# Side-chain changes in a minibinder against a DUF4276 family protein

Target, a DUF4276 family protein from Betaproteobacteria: MRRLLPIVEGHGEIPAVPILIRNILATRGIHDVQPLSAWRHGEYPSVAKKFDSIFLAAIKENAPILWVMDFDSKDHDCPVKEEQNLLARAESLRPGWPIKIAFLVKEYETLFLIDETATRKVFPDIPAKTSFPENPENIRGAKEWLSKARPSSGSAYKETVHQAKITAHLNFELLRARSSDFAHLERAVVELANSAVPL

Starting binder, 83 residues: MEELTKEELFKLAKDDGVPEELINEFFELYEKVPDTDDKEADYILLNEKELAFLILAGDELYMMKVNIKEEKILSIEKYKLKR

Predicted starting complex, target first:
Amino acid sequence: MRRLLPIVEGHGEIPAVPILIRNILATRGIHDVQPLSAWRHGEYPSVAKKFDSIFLAAIKENAPILWVMDFDSKDHDCPVKEEQNLLARAESLRPGWPIKIAFLVKEYETLFLIDETATRKVFPDIPAKTSFPENPENIRGAKEWLSKARPSSGSAYKETVHQAKITAHLNFELLRARSSDFAHLERAVVELANSAVPL
Amino acid sequence: MEELTKEELFKLAKDDGVPEELINEFFELYEKVPDTDDKEADYILLNEKELAFLILAGDELYMMKVNIKEEKILSIEKYKLKR
């Protein structure tokens, strides 16, 4: 059984990203690769500050790395350039180590605003007349939107409870068509599943 | 680039459930590591109960693994890096 190490930012991603990986691989008929328990880094002002030490520790697990991060446009021009910069840093630190970086603009929960069906399976109390955003990638505060969409004043979206549950229902054909961030993440998972760590 | 202070790292680790005694053990290790211009400290949660404190200094990575539930140090390892 080959393994893949997920590195994540938020507490809700710890269970959610391994589910996402397993389900993507199962959809592609890949059954000999399994995600390890996700590593969670602390929240820091800049990814570049913490990248070197965490990457160098992660390669000790002897597995390809999938690093899933939020993208903060205040610090960087675009996610493609920042991804390229971090991959170049990884190459200079340990040449040839299989690593992919997937930025989610603006946050993971944006995927839930795109996949209305998956979201309604977990939140059946969202009124049928509620219109999900036409352009979910433009929404700041997807977690807050999900909380406000529910009729109960005491029922909030809680990432530690709901993020993995909704993730388990995500429709990858829909997300691939509607989210370039997801399409990139999905390709990264498949490419890492076909990768071998160097000696 | 913004550097983490000891105070910021302490707060972040404590908020993630790391016992203060283990954070203090890490700072004792940090003070023993030579002060290179690029010296930095970090941590990463490895699973539900294990966490690694990291010191990157020059061509060396120090890794202190702890069990945050049992409140004990599991290992302290040093790795020579190729750059």
């Amino acid at each position: 059984m080959r393994r893949l190490l997920p590195i994540v930012e938020g507490h809700g991603e710890i269970p959610a990203v391994p589910i996402l990986i397993r389900n993507i691989l199962a959809t592609r008929g890949i059954h000999d690769v399994q995600p390890l328990s996700a590593w969670r880094h602390g929240e820091y002002p800049s990814v570049a500050k913490k990248f070197d030490s965490i990457f160098l520790a992660a390669i000790k697990e002897n597995a390809p790395i999938l690093w899933v991060m939020d993208f903060d446009s205040k610090d960087h021009d675009c996610p493609v350039k920042e991804e390229q910069n971090l991959l170049a840093r990884a190459e200079s630190l340990r040449p040839g180590w299989p690593i992919k970086i997937a930025f989610l603009v603006k946050e993971y929960e944006t995927l839930f605003l795109i996949d209305e069906t998956a979201t309604r399976k977990v939140f059946p109390d969202i009124p049928a007349k509620t219109s999900f955003p036409e352009n979910p990638e433009n929404i700041r505060g997807a977690k807050e939107w999900l909380s406000k969409a529910r009729p109960s004043s005491g029922s909030a979206y809680k990432e530690t409870v709901h993020q993995a549950k909704i993730t388990a229902h995500l429709n990858f054909e829909l997300l691939r068509a509607r989210s370039s961030d997801f399409a990139h993440l999905e390709r990264a998972v498949v490419e890492l599943a076909n990768s071998a760590v160097p000696l | 680039m913004e550097e983490l202070t000891k105070e910021e790292l302490f707060k972040l680790a404590k908020d993630d459930g790391v016992p203060e005694e283990l954070i203090n053990e890490f700072f004792e290790l940090y003070e023993k590591v030579p002060d290179t211009d690029d010296k930095e400290a970090d941590y990463i949660l490895l699973n539900e109960k294990e966490l690694a404190f990291l010191i990157l200094a020059g061509d060396e990575l120090y890794m202190m693994k702890v069990n945050i539930k049992e409140e004990k140090i599991l290992s302290i390892e040093k790795y020579k890096l190729k750059r």

The target site comprised a loop segment from Ser37 to Pro45 and a helical face from Lys49 to Lys60. The binder's first strand ran along the loop, making a backbone hydrogen bond to target Arg40, while its other strands faced the helix. All structures and binding outcomes described here were computed, not measured.

Each candidate was made from, and compared with, the best design so far, called the working design.

## L56K

L56K was predicted to weaken binding. Binder Leu56, on strand 2, had rested against target Asp52 and Ser53, whereas lysine touched only target Leu56. It formed no salt bridge with Asp52 that might have offset the lost packing.

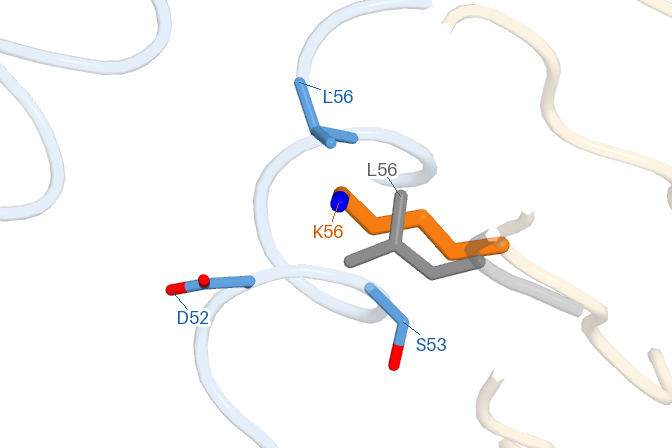
L56K near target Asp52, Ser53 and Leu56, with the old side chain gray, the new one orange and target residues blue. The close-ups each come from a single predicted structure, whose polar contacts are dashed; the discussion ignores those that don't recur across predictions.

## D16Y + I44Y

D16Y + I44Y was strongly disfavored by the calculation, and the binder could not be placed reliably. Binder Asp16, on helix 1, had formed a salt bridge with target Arg40, and Ile44, on strand 1, had nestled among target Trp39, Arg40, His41 and Ile54. Lost charge, added bulk or both may have been responsible.

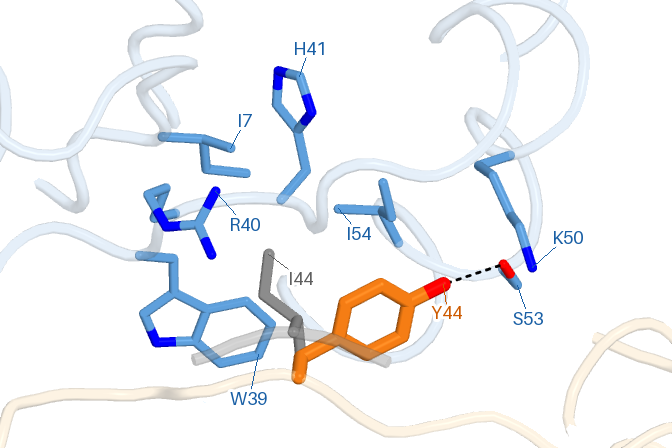
I44Y among target Trp39, Arg40, His41 and Ile54.

## I44P

I44P was predicted to bind far worse. Proline kept only target Trp39 of the isoleucine's partners, and neighboring binder Tyr43 lost contact with target Gly42. Proline's constrained backbone and missing amide hydrogen probably suited this strand poorly.

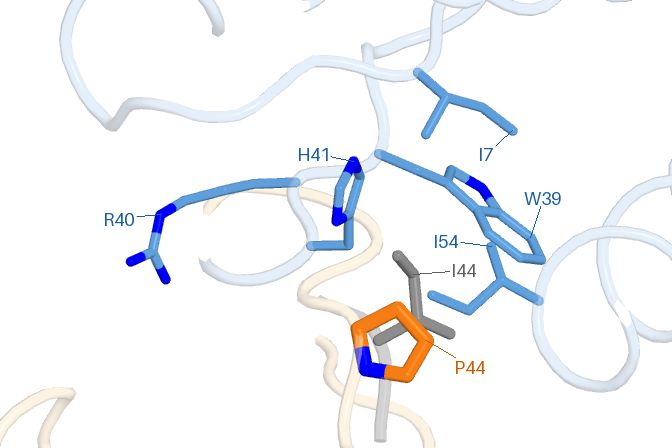
I44P beside target Trp39, Arg40, His41 and Ile54.

## E2Y + I44F

E2Y + I44F was far inferior by the score and gave no dependable binding arrangement. Binder Glu2, in the N-terminal loop, had made no stable target contact, so suspicion fell on position 44. A second aromatic ring there suggested crowding, although neither had been tested alone.

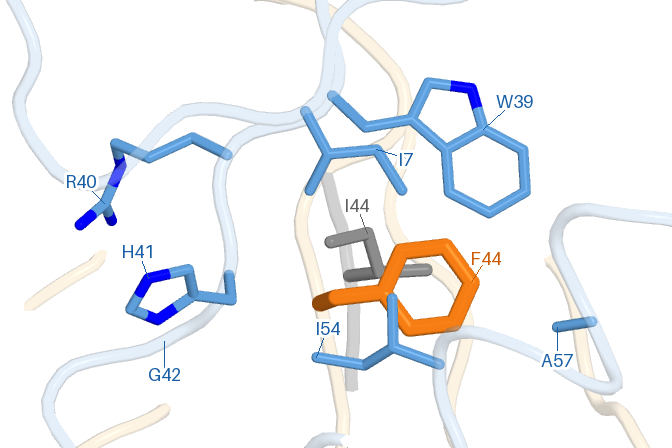
I44F among target Trp39, Arg40, His41 and Ile54.

## E3Y

E3Y left predicted binding essentially unchanged and was not kept. Tyrosine reached target Lys49 from the N-terminal loop, where binder Glu3 had lacked a steady partner. This apparently peripheral contact brought no evident benefit.

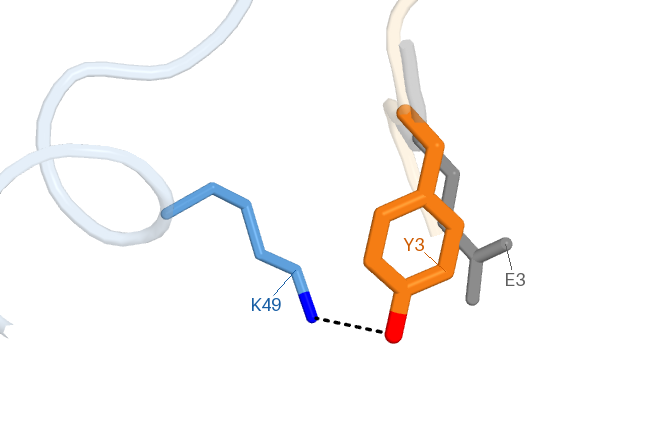
E3Y near target Lys49.

## L46E + Y79F

L46E + Y79F was computed to be highly unfavorable, leaving the binder's placement uncertain. Binder Leu46, on strand 1, had lain against target Trp39, and Tyr79, on strand 4, against target Lys60. Putting a charge against the tryptophan seemed costlier than removing a hydroxyl, but the effects were not separated.

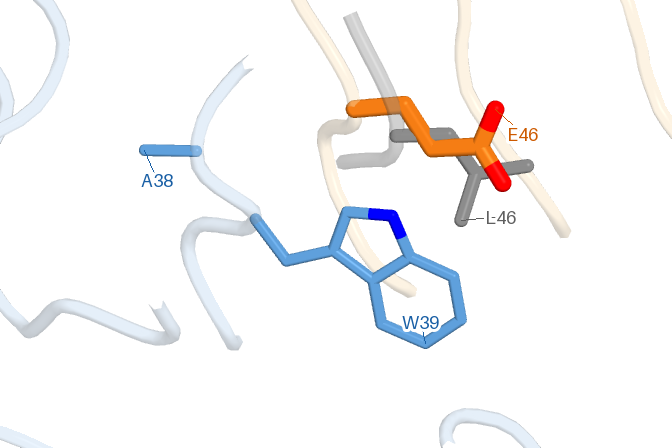
L46E near target Ala38 and Trp39.

## D42N

D42N was predicted to strengthen binding and became the working design. Binder Asp42, on strand 1, had touched target Tyr44; asparagine instead lay against target Lys50 and hydrogen-bonded to Ser53. Binder Glu40 also gained hydrogen bonds to that serine's side chain and backbone. A neutral amide, able to donate as well as accept hydrogen bonds, may have been easier to bury here than a carboxylate.

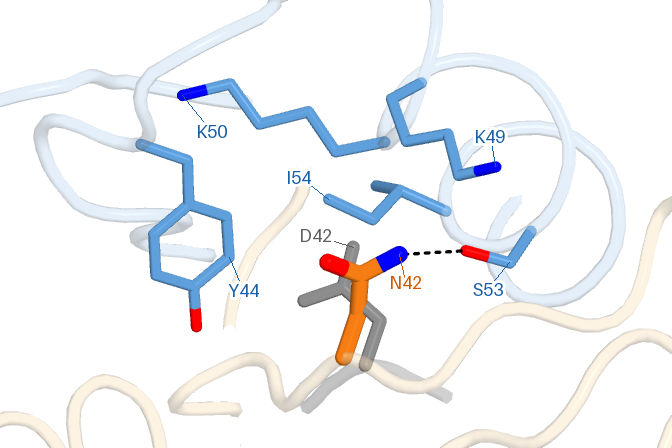
D42N near target Tyr44, Lys50 and Ser53.

## I44V + L61F

I44V + L61F was superior by the score, and both changes were carried forward. Valine retained target Trp39 and Ile54 but lost Arg40 and His41 in this model. On strand 3, binder Phe61 met the same target residues as the leucine had: Ser53, Leu56 and Ala57. Binder Leu56 lost its contacts with target Asp52 and Ser53.

The contacts alone did not explain the gain. The ring may have covered the helix more fully, or the smaller valine may have eased the fit.

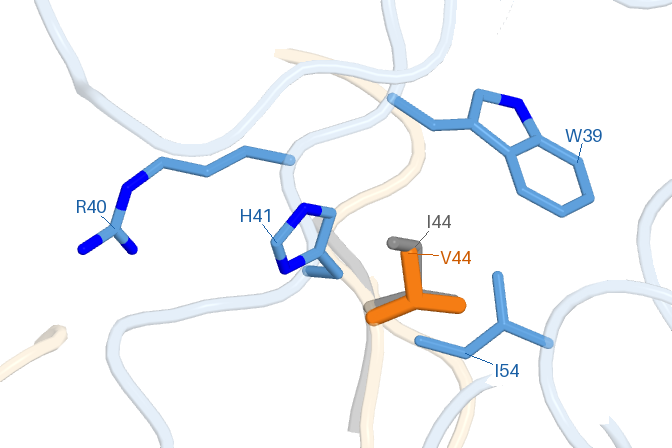
I44V beside target Trp39, Arg40, His41 and Ile54.

## F61N + M63W

The calculation heavily disfavored F61N + M63W. Asparagine only grazed target Leu56, giving up the phenylalanine's contacts with Ser53 and Ala57. Further along strand 3, tryptophan extended binder Met63's contact with target Ala57 to Trp39 and Lys60. New interactions elsewhere, including a salt bridge from binder Glu77 to target Lys60, did not compensate. Lost hydrophobic cover at 61 was a plausible cause, though bulk at 63 could have contributed.

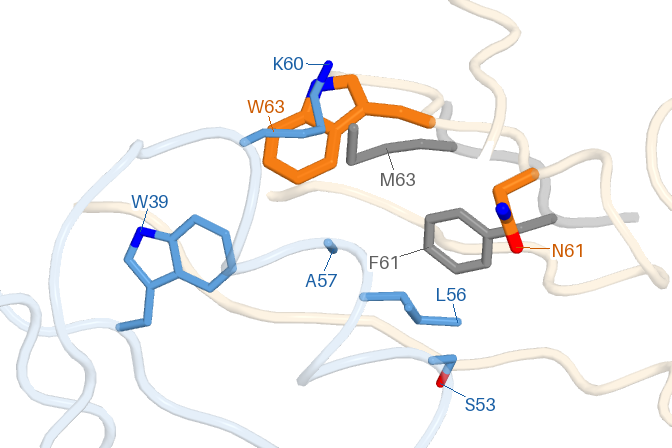
F61N + M63W facing target Trp39, Ser53, Leu56, Ala57 and Lys60.

## L56K + N67D

L56K + N67D was computed to be roughly neutral and was not adopted. Lysine preserved the contact with target Leu56, while binder position 67, on strand 3, stayed off the interface. Binder Glu40 lost a hydrogen bond to target Ser53. L56K may have cost less this time because the leucine's contacts with target Asp52 and Ser53 were already gone.

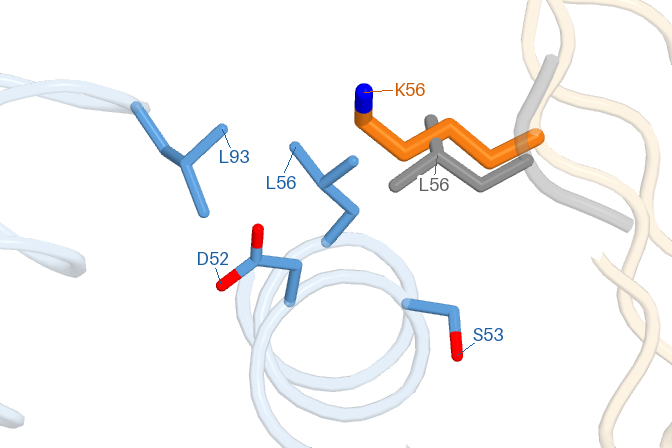
L56K near target Asp52, Ser53 and Leu56.

## D16N + N42I

D16N + N42I was predicted to bind worse. Binder Asn16 reduced the salt bridge with target Arg40 to a hydrogen bond. Ile42 still touched target Tyr44 and Lys50 but could not reproduce the hydrogen bonds that asparagine made, in this comparison, to Tyr44 and the Lys50 backbone. Positions 42 and 44 of the binder also lost target Ile54. Either change could have explained the decline.

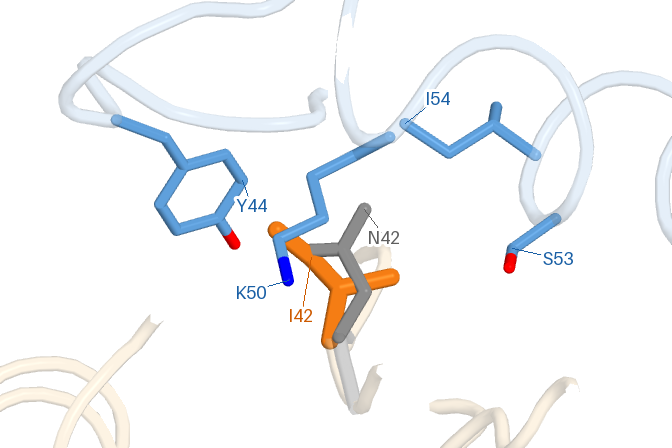
N42I among target Tyr44, Lys50, Ser53 and Ile54.

## E2K + F61G

By the score, E2K + F61G was markedly inferior. Binder position 2 had no steady target contact before or after, whereas glycine abandoned the phenylalanine's packing against target Ser53, Leu56 and Ala57. Contacts gained between binder Val44 and target Arg40, and between binder Glu77 and target Lys60, were insufficient. The result again suggested a need for a hydrophobic side chain at 61, although glycine may also have loosened the strand.

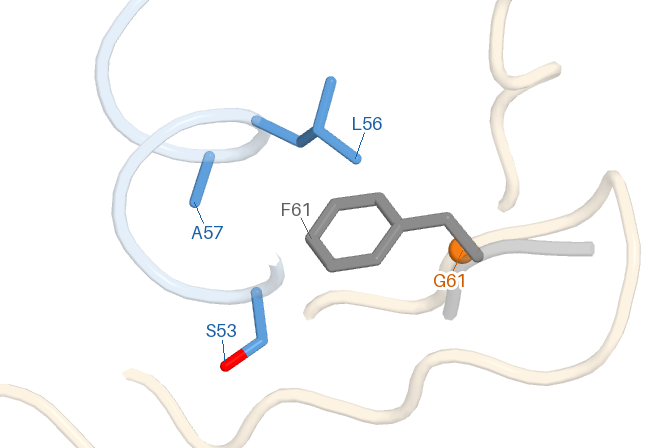
F61G opposite target Ser53, Leu56 and Ala57.

## L9F + L45F

L9F + L45F was favored by the calculation and entered the working design. Binder Phe45, on strand 1, kept the backbone hydrogen bond to target Arg40 and added packing against that residue, an attractive partner for an aromatic ring. Position 9, on helix 1, stayed off the interface but could have acted through the fold, so credit remained shared. Binder Leu4 gained contact with target Pro45, while binder Glu40 lost a hydrogen bond to target Ser53.

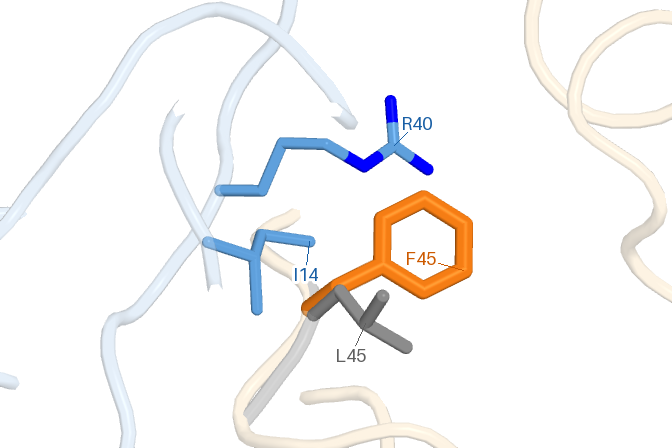
L45F near target Ile14 and Arg40.

## N42I + F45P

N42I + F45P was predicted to weaken binding substantially. Isoleucine contacted target Tyr44, Lys50 and Ile54 but gave up the hydrogen bond to Ser53. Proline retained both the backbone bond and the packing with target Arg40.

Binder Glu40 and Ala41 gained contacts with the target helix, while binder Leu12, Val44 and Leu54 lost target Tyr44, His41 and Ile54, respectively. This suggested that the binder had shifted, perhaps through strand distortion, the lost amide or both.

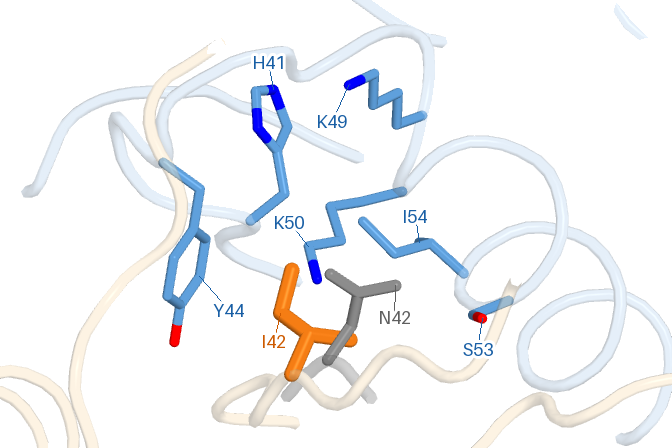
N42I near target Tyr44, Lys50, Ser53 and Ile54.

## E2I

E2I made no appreciable difference to the score and was not retained. Binder Glu2 had only brushed target Lys49, and isoleucine found no stable partner, consistent with a marginal role for this position.

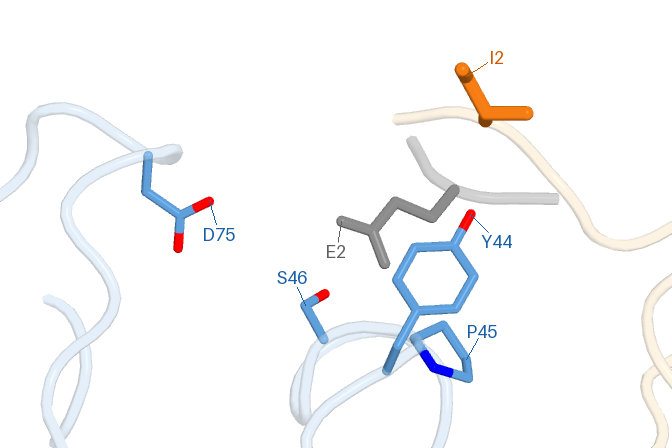
E2I with target Tyr44, Pro45, Ser46 and Asp75.

## Final design

The best design carried L9F + D42N + I44V + L45F + L61F. It was predicted to bind far better than the starting binder, with a confidently modelled interface.

Final sequence: MEELTKEEFFKLAKDDGVPEELINEFFELYEKVPDTDDKEANYVFLNEKELAFLILAGDEFYMMKVNIKEEKILSIEKYKLKR

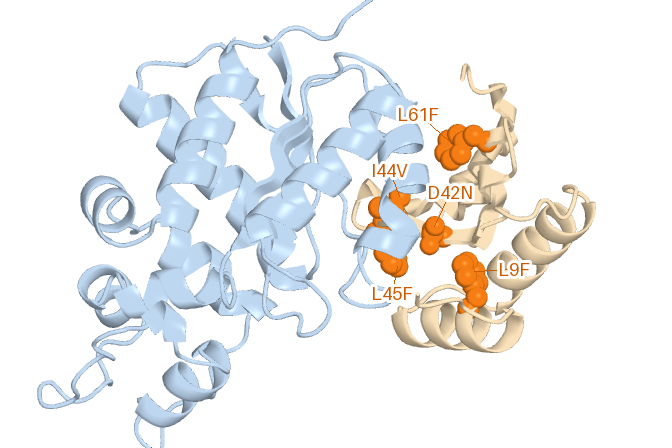
The final complex, with the target pale blue, the binder pale orange and side chains that differ from the start shown as orange spheres.

## What the predictions favored

Along the target loop, the predictions favored a binder strand hydrogen-bonded to the Arg40 backbone. The preferred combination had a compact, branched hydrophobic residue at 44 against target Trp39, His41 and Ile54, phenylalanine at 45 against Arg40, and leucine at 46 against Trp39. Binder Asp16 supplied a salt bridge to Arg40, and Leu4 and Leu12 covered target Tyr44.

Along the target helix, they favored a neutral amide at binder position 42, near Lys50 and Ser53. A hydrophobic surface of binder Leu54, Phe61 and Met63, flanked by Leu56, Tyr79 and Leu81, covered the face from Ser53 to Lys60.

Proline at 44 was the clearest feature to avoid. Aromatic residues at 44, proline at 45, charge at 46, isoleucine at 42, loss of the acid at 16, glycine or asparagine at 61 and tryptophan at 63 all appeared in disfavored candidates, though only in paired changes. Single changes at positions 2 and 3 offered no predicted gain.